# Editing a minibinder against an RND transporter

The target is an RND transporter from unclassified Betaproteobacteria.

Target sequence: MTATIAAFAFLVLASGSIHGAEGEAHKGQGTVNRVDANAGKVNLTHGPISSLKWPGMTMDFAVKDKQGLAKLKAGQKVEFKVAEQGKGQYVITEIAPVK

Starting binder, the first template: SDLSDEEIREIVEILVELALILEENPEAKRIFKEFLKKYATIKDIQRMYQLAMKERPKAPEDDEEEIKKYKIAMEILYEVYLELKEEEENQ

Here is the predicted structure of the unmutated complex.
């Protein structure tokens, strides 16, 4: 138990993330299906994200900075960064239109 | 045609149930991946992955073995996804 937690923490530190949190950012691309600015959420259809071993999927994301949602609308192609915020929970830390 | 929602769920449940065995037995894993590639489309694999992601335990005090099983299952599904995508591109 204690040794397992320490080994996990050591592996995270050894990954070379000096000032990063455990949730290193992963880049993705996709298309906005729906924006819920009040809830701070966006529904995206995104391509595969190999750094997370994710296939292409359509899913809802919470967005860290709700103001980043103001310029997005259905059909908008976007680039985004997603980070793990706990076991199995992911949040978009950056999102912007792509032309 | 696409697998039914029931078939998707059954396959994911079997994959998670067998995950630890498949991780330790490369031949069994290969056979299971061949089964998936024979009966599932890329879309079906995506549906399986998304179901597993939705259903995996999220609370940190949940069963660590169950969390590991879902991780293994999802990685296997991702491998099959990539293999099917590569085969599609070679047609």
């Amino acid at each position: 138990m204690t040794a397992t937690i320490a080994a996990f923490a050591f592996l995270v530190l050894a990954s070379g993330s000096i000032h990063g949190a455990e949730g290193e950012a992963h880049k993705g691309q996709g298309t906005v299906n729906r924006v819920d600015a009040n809830a701070g959420k966006v529904n995206l259809t995104h391509g595969p994200i190999s750094s997370l071993k994710w296939p292409g999927m359509t899913m809802d994301f919470a967005v860290k900075d709700k103001q980043g949602l103001a310029k997005l609308k259905a059909g908008q192609k976007v680039e985004f960064k997603v980070a793990e915020q706990g076991k199995g929970q992911y949040v978009i830390t950056e999102i912007a239109p792509v032309k | 045609s696409d697998l039914s929602d029931e078939e998707i769920r059954e396959i994911v449940e079997i994959l998670v149930e067998l995950a630890l065995i498949l991780e330790e037995n490369p031949e069994a894993k290969r056979i299971f991946k061949e089964f998936l590639k024979k009966y599932a489309t890329i879309k079906d694999i995506q549906r399986m992955y998304q179901l597993a992601m939705k259903e995996r335990p999220k609370a940190p005090e949940d069963d660590e073995e169950e969390i590991k099983k879902y991780k293994i299952a999802m990685e296997i599904l991702y491998e099959v996804y990539l293999e099917l995508k590569e085969e599609e591109e070679n047609q």

All structures and outcomes here are computed predictions, untested by experiment.

## 1. M53→I

Binder M53, in helix 3, rests against target W54, M57 and M59. For M53→I, predicted binding to the target is lower. The binder shifts, and I53 reaches only target W54. Shorter and branched near the backbone, isoleucine probably cannot span this hydrophobic patch as methionine does. The template stays.

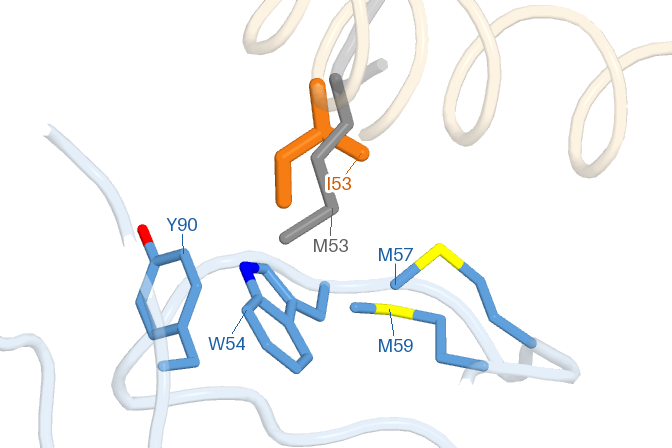
M53→I beside target W54, M57, M59 and Y90, with the old side chain gray, the new one orange and target residues blue. Here and below, any dashes link polar atoms that lie close in one sampled model; the text counts only contacts that most of the models share.

## 2. Q50→L/M53→I

This mutant repeats that edit and replaces binder Q50, one turn away, which touches target M57 and hydrogen-bonds to the backbone of target T58. Predicted affinity for Q50→L/M53→I is compromised. In a shifted pose, both new residues touch only target M57. Leucine cannot make glutamine's hydrogen bond, but its cost is unclear because M53→I is already unfavorable alone.

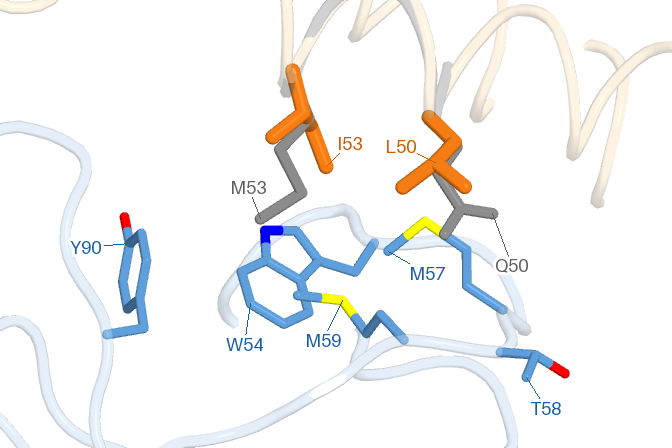
Q50→L/M53→I with target W54, M57, T58, M59 and Y90.

## 3. K58→E

Binder K58, in helix 3, only grazes target K87. In mutant K58→E, modelled binding is preserved. The pose moves, and E58 brushes target K87 and Q89. These contacts seem too marginal for a charge reversal to matter, and the edit is not kept.

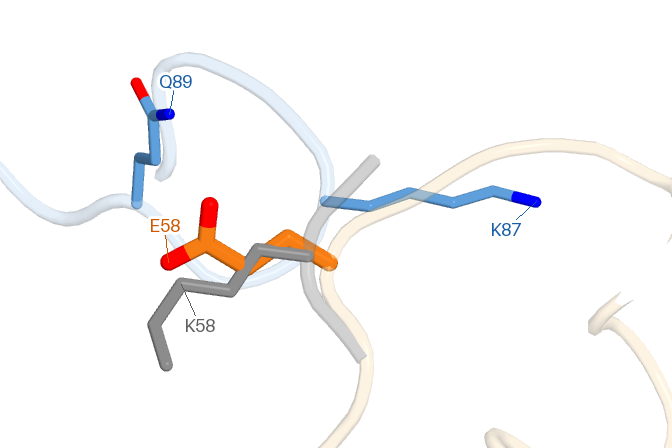
K58→E near target K87 and Q89.

## 4. K58→A/E75→A

Alanine replaces both binder K58, at the fringe of target K87, and binder E75 in helix 4, which forms a salt bridge with target K53. Where K58→A/E75→A is made, predicted affinity slips. A58 still grazes target K87, while A75 has no lasting contact. Since position 58 tolerates charge reversal, the missing salt bridge is the likelier cause, though it is not isolated.

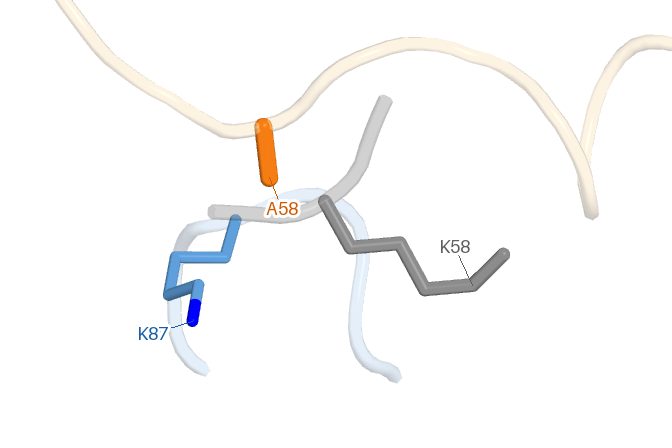
K58→A near target K87.

## 5. Y49→L/I67→K

Binder Y49, in helix 3, lies against target W54, P55 and M57 and hydrogen-bonds to the backbone of target K53. Binder I67, in helix 4, skims target K87. After Y49→L/I67→K, predicted affinity is far lower. No reliable pose emerges, so there are no new contacts to read. Leucine may fit poorly where a flat ring sat, and lysine may repel target K87; the effects cannot be separated.

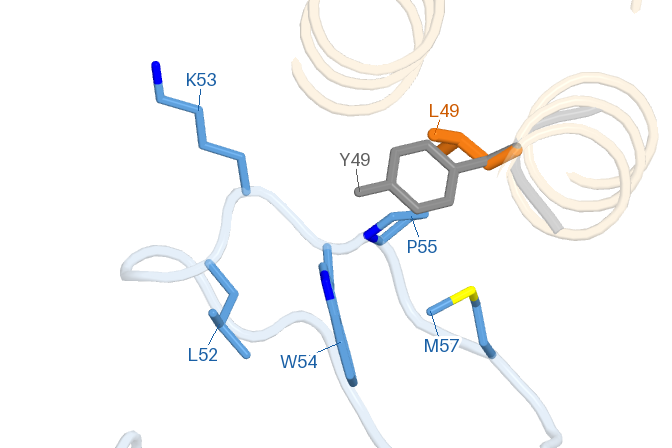
Y49→L laid onto the template's pose, with target L52, K53, W54, P55 and M57.

## 6. Q46→A/E75→Y

Binder Q46, in helix 3, hydrogen-bonds to the backbone of target G56, while binder E75 pairs with target K53. For Q46→A/E75→Y, computed binding is much lower. The binder's placement becomes uncertain. Alanine has no polar side chain and tyrosine has no negative charge, so the mutant plausibly loses two anchors at once.

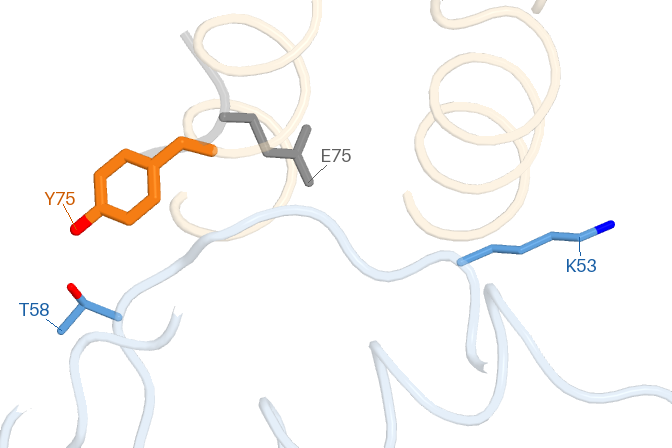
E75→Y with target K53 and T58.

## 7. Y49→H

Histidine replaces binder Y49, the ring that covers target W54, P55 and M57. Expected affinity for Y49→H is compromised. H49 keeps those neighbors in a shifted pose but loses the hydrogen bond to target K53. A new salt bridge between binder E64 and target K87 does not make up the difference. A smaller, more polar ring probably suits this nonpolar surface less well.

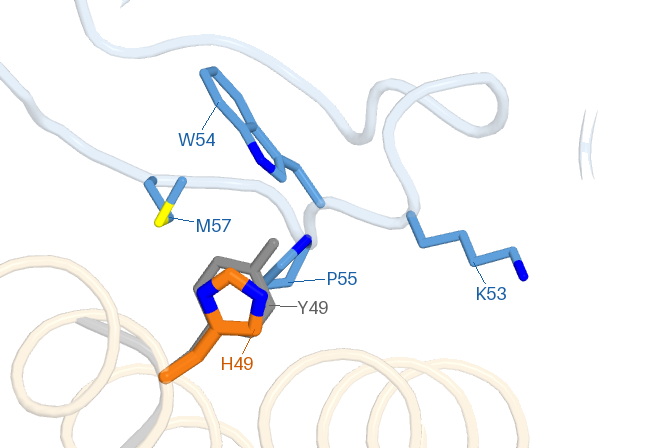
Y49→H with target K53, W54, P55 and M57, the old binder laid onto the new pose.

## 8. Y49→R

The same binder tyrosine, seated on target W54, P55 and M57, now becomes arginine. In mutant Y49→R, predicted binding is sharply diminished. The complex has no dependable arrangement. Arginine is large, but burying its charge against hydrophobic residues is likely to be costly.

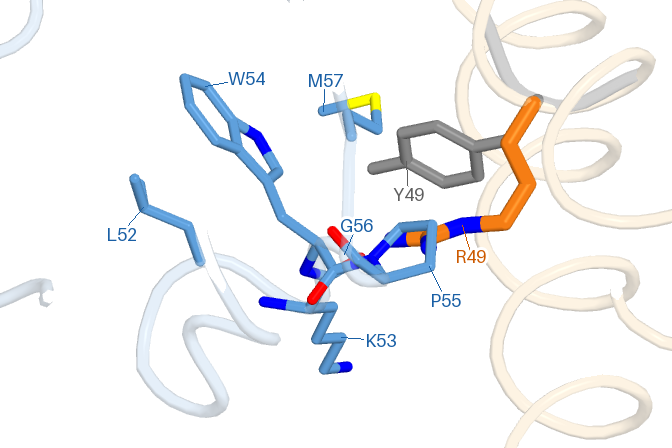
Y49→R laid onto the template's pose, with target residues L52 through M57.

## 9. E75→Q/Y78→V

Both edits fall in helix 4, where binder E75 pairs with target K53 and binder Y78 leans on target K53, W54 and P55. Where E75→Q/Y78→V is made, modelled affinity falls steeply. The binder cannot be placed with confidence. Glutamine removes a charge and valine removes a broad aromatic face, so either or both may be responsible.

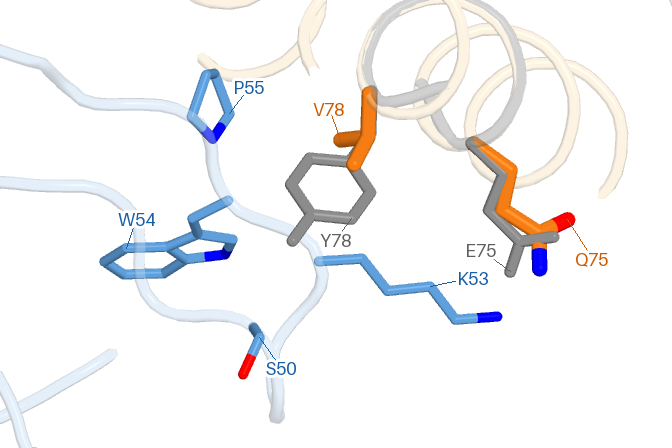
E75→Q/Y78→V laid onto the template's pose, with target S50, K53, W54 and P55.

## 10. I67→Q/E75→Q

Glutamine replaces binder I67, which skims target K87, and binder E75, the partner of target K53. After I67→Q/E75→Q, predicted affinity is lower. Q67 settles against target K87, and Q75 still touches target K53 but without a salt bridge. Binder Q50 also loses its packing with target M57. The charge at position 75 again seems useful, although a second edit clouds the comparison.

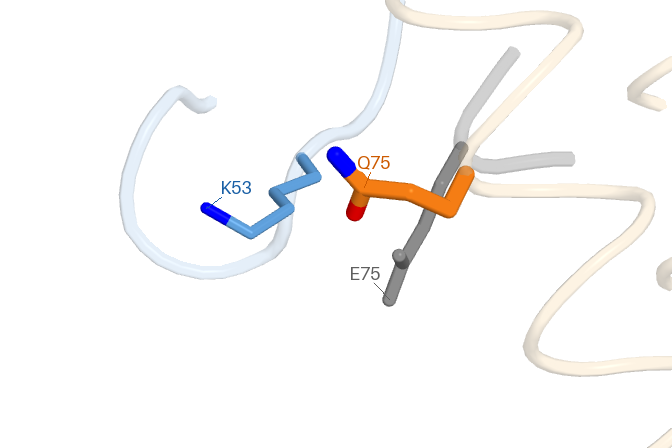
E75→Q beside target K53.

## 11. I67→A

Binder I67, with its faint contact to target K87, is shortened to alanine. For I67→A, predicted binding is steady. A67 makes no persistent contact, the pose shifts, and binder M53 parts from target M59. Neither lost contact appears essential here. The starting design remains the template.

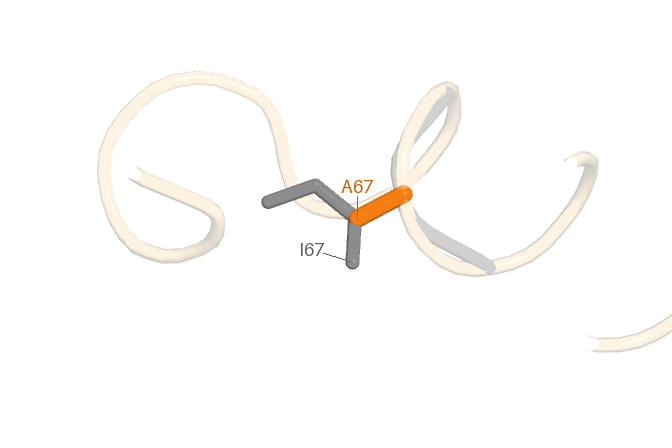
I67→A, the old binder laid onto the new pose, with no target residue close enough to draw.

## 12. Y49→E

Glutamate takes the place of binder Y49, which covers target W54, P55 and M57. Predicted affinity for Y49→E is severely compromised. No trustworthy pose results. Since both glutamate and arginine fare badly, the likely problem is putting a charge of either sign in place of a ring on this patch.

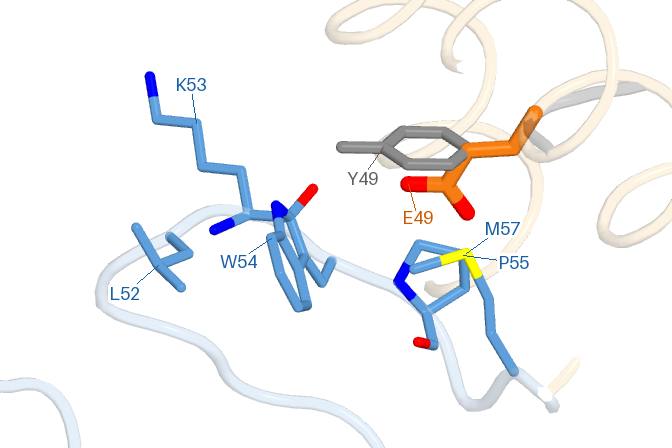
Y49→E laid onto the template's pose, with target L52, K53, W54, P55 and M57.

## 13. R56→F

Binder R56, late in helix 3, makes only glancing contact with target G88 and Y90. In mutant R56→F, computed binding is preserved. F56 lies against target K87 and G88, and its backbone hydrogen-bonds to that lysine. Binder E24 also gains packing with target A14, as does binder I67 with target K87. The added contacts do not explain the flat outcome, and the edit is not kept.

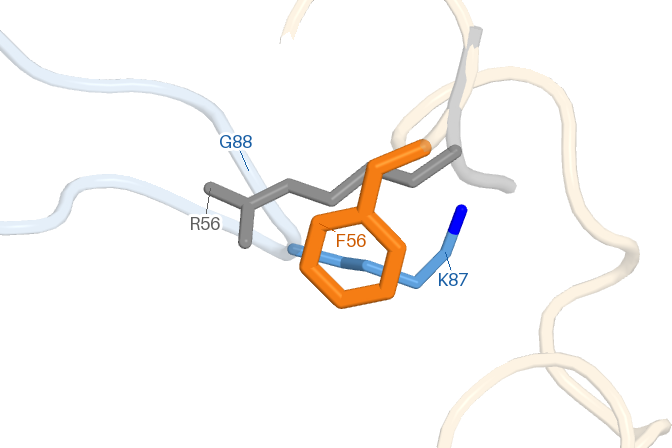
R56→F with target K87 and G88, the old binder laid onto the new pose.

## 14. Y49→H/Y81→H

Binder Y49 and Y81 both touch target P55, and Y81, in helix 4, also hydrogen-bonds to the backbone of target G56. Where Y49→H/Y81→H is made, expected affinity drops sharply. The binder finds no convincing position. The loss exceeds that of Y49→H alone, suggesting that the larger ring or the hydroxyl of Y81 matters, at least alongside H49.

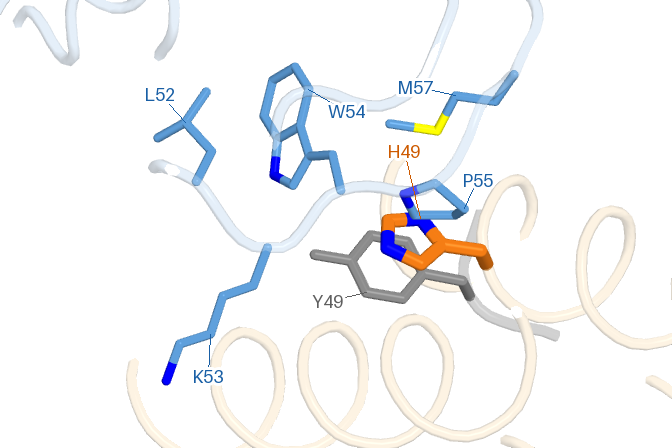
Y49→H with target L52, K53, W54, P55 and M57.

## 15. Y49→F/R56→Y

Binder Y49 gives up the hydroxyl that bonds to the backbone of target K53, and binder R56, at the edge of target G88 and Y90, becomes tyrosine. After Y49→F/R56→Y, predicted affinity is higher, and this mutant becomes the template.

In a shifted pose, F49 still covers target W54, P55 and M57, while Y56 lies against target K87 and G88. The backbones of binder P57 and A59 gain hydrogen bonds to target K87, and P57 meets target G88. At position 49, a hydrophobic ring thus seems more important than the hydrogen bond. Neither edit is tested alone, so the gain belongs to the pair.

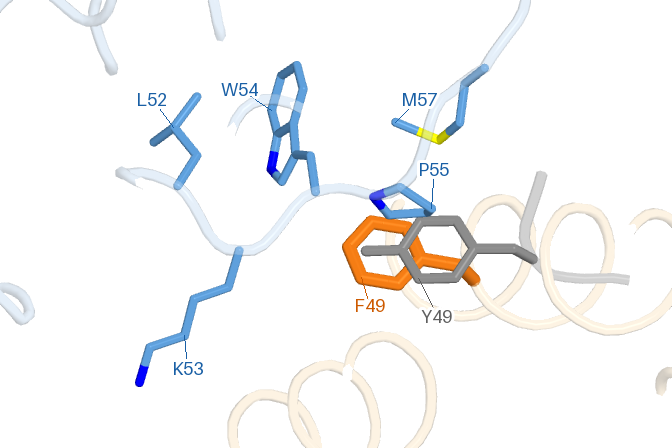
Y49→F with target L52, K53, W54, P55 and M57.

## 16. P57→A

Binder P57, near the end of helix 3, touches target G88 and bonds through its backbone to target K87. For P57→A, modelled binding is higher, and the edit joins the template. A57 keeps both contacts, and binder Y56 gains a backbone hydrogen bond to target K87. Removing proline's rigid ring may let the neighboring backbone settle into a better bonding geometry.

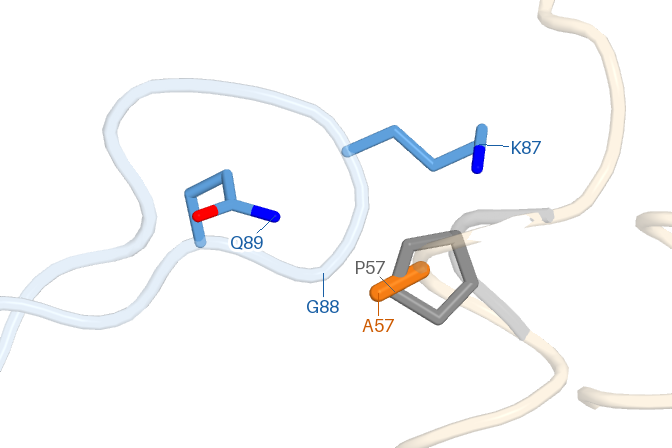
P57→A with target K87, G88 and Q89.

## 17. L3→M/I31→R

Neither binder L3, in a loop, nor binder I31, in helix 2, touches the target consistently. Predicted affinity for L3→M/I31→R is essentially unaltered. The new residues also stay out of the interface, which probably explains the result. Neither edit is kept.

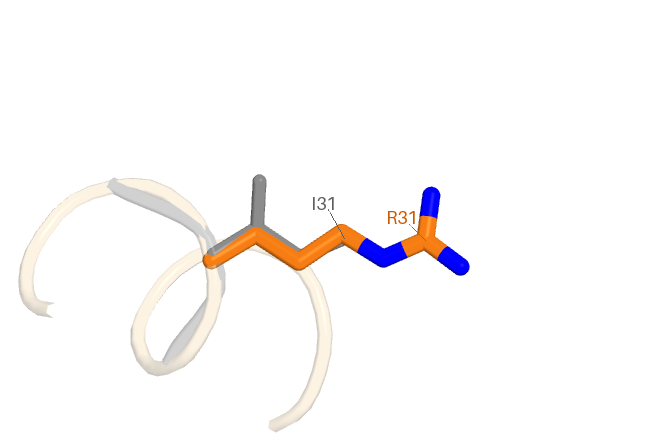
I31→R, the old binder laid onto the new pose, with no target residue close enough to draw.

## 18. E61→D

Binder E61, in the loop after helix 3, rests against target K87. In mutant E61→D, predicted binding is preserved. D61 forms a salt bridge with that lysine, but trading packing for an ion pair that competes with water may bring little net gain. The template keeps E61.

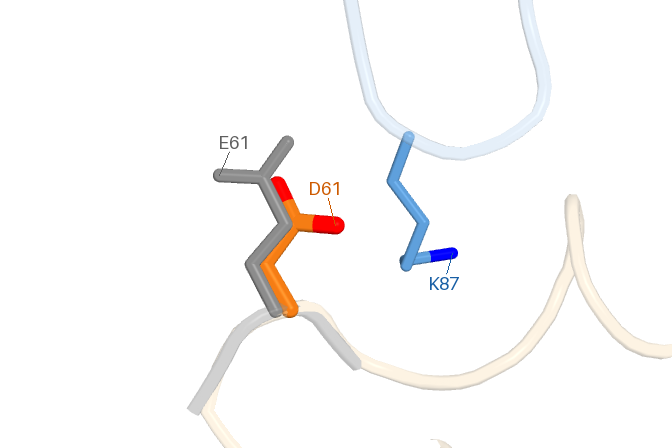
E61→D beside target K87.

## What this target wants from a binder

The best design carries Y49→F/R56→Y/P57→A and is predicted to bind far better than the start.

Final sequence: SDLSDEEIREIVEILVELALILEENPEAKRIFKEFLKKYATIKDIQRMFQLAMKEYAKAPEDDEEEIKKYKIAMEILYEVYLELKEEEENQ

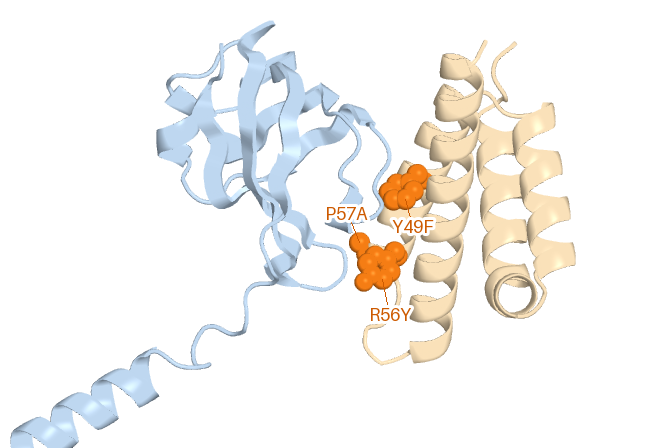
The final complex, with the target pale blue, the binder pale orange and side chains that differ from the start as orange spheres.

The predictions favor a hydrophobic core over target W54, P55 and M57, supplied by aromatic rings at binder positions 49, 78 and 81 and a long, flexible methionine at 53. Around it, they favor keeping binder Q46 and Q50 for hydrogen bonds to the target backbone, and binder E75 for its salt bridge with target K53. Positions 49 and 53 have support from single edits; the others rest on paired edits.

At target K87 and G88, the favored design has tyrosine at binder position 56, introduced together with F49, and alanine in place of proline at 57. The backbones of binder residues 56, 57 and 59 then all bond to target K87.

The predictions disfavor charge or histidine at binder position 49, isoleucine at 53, and combinations that remove the charge at 75 or shrink the rings at 78 or 81. The edits tried at binder positions 3, 31, 58, 61 and 67 bring no predicted gain, even where they add a contact.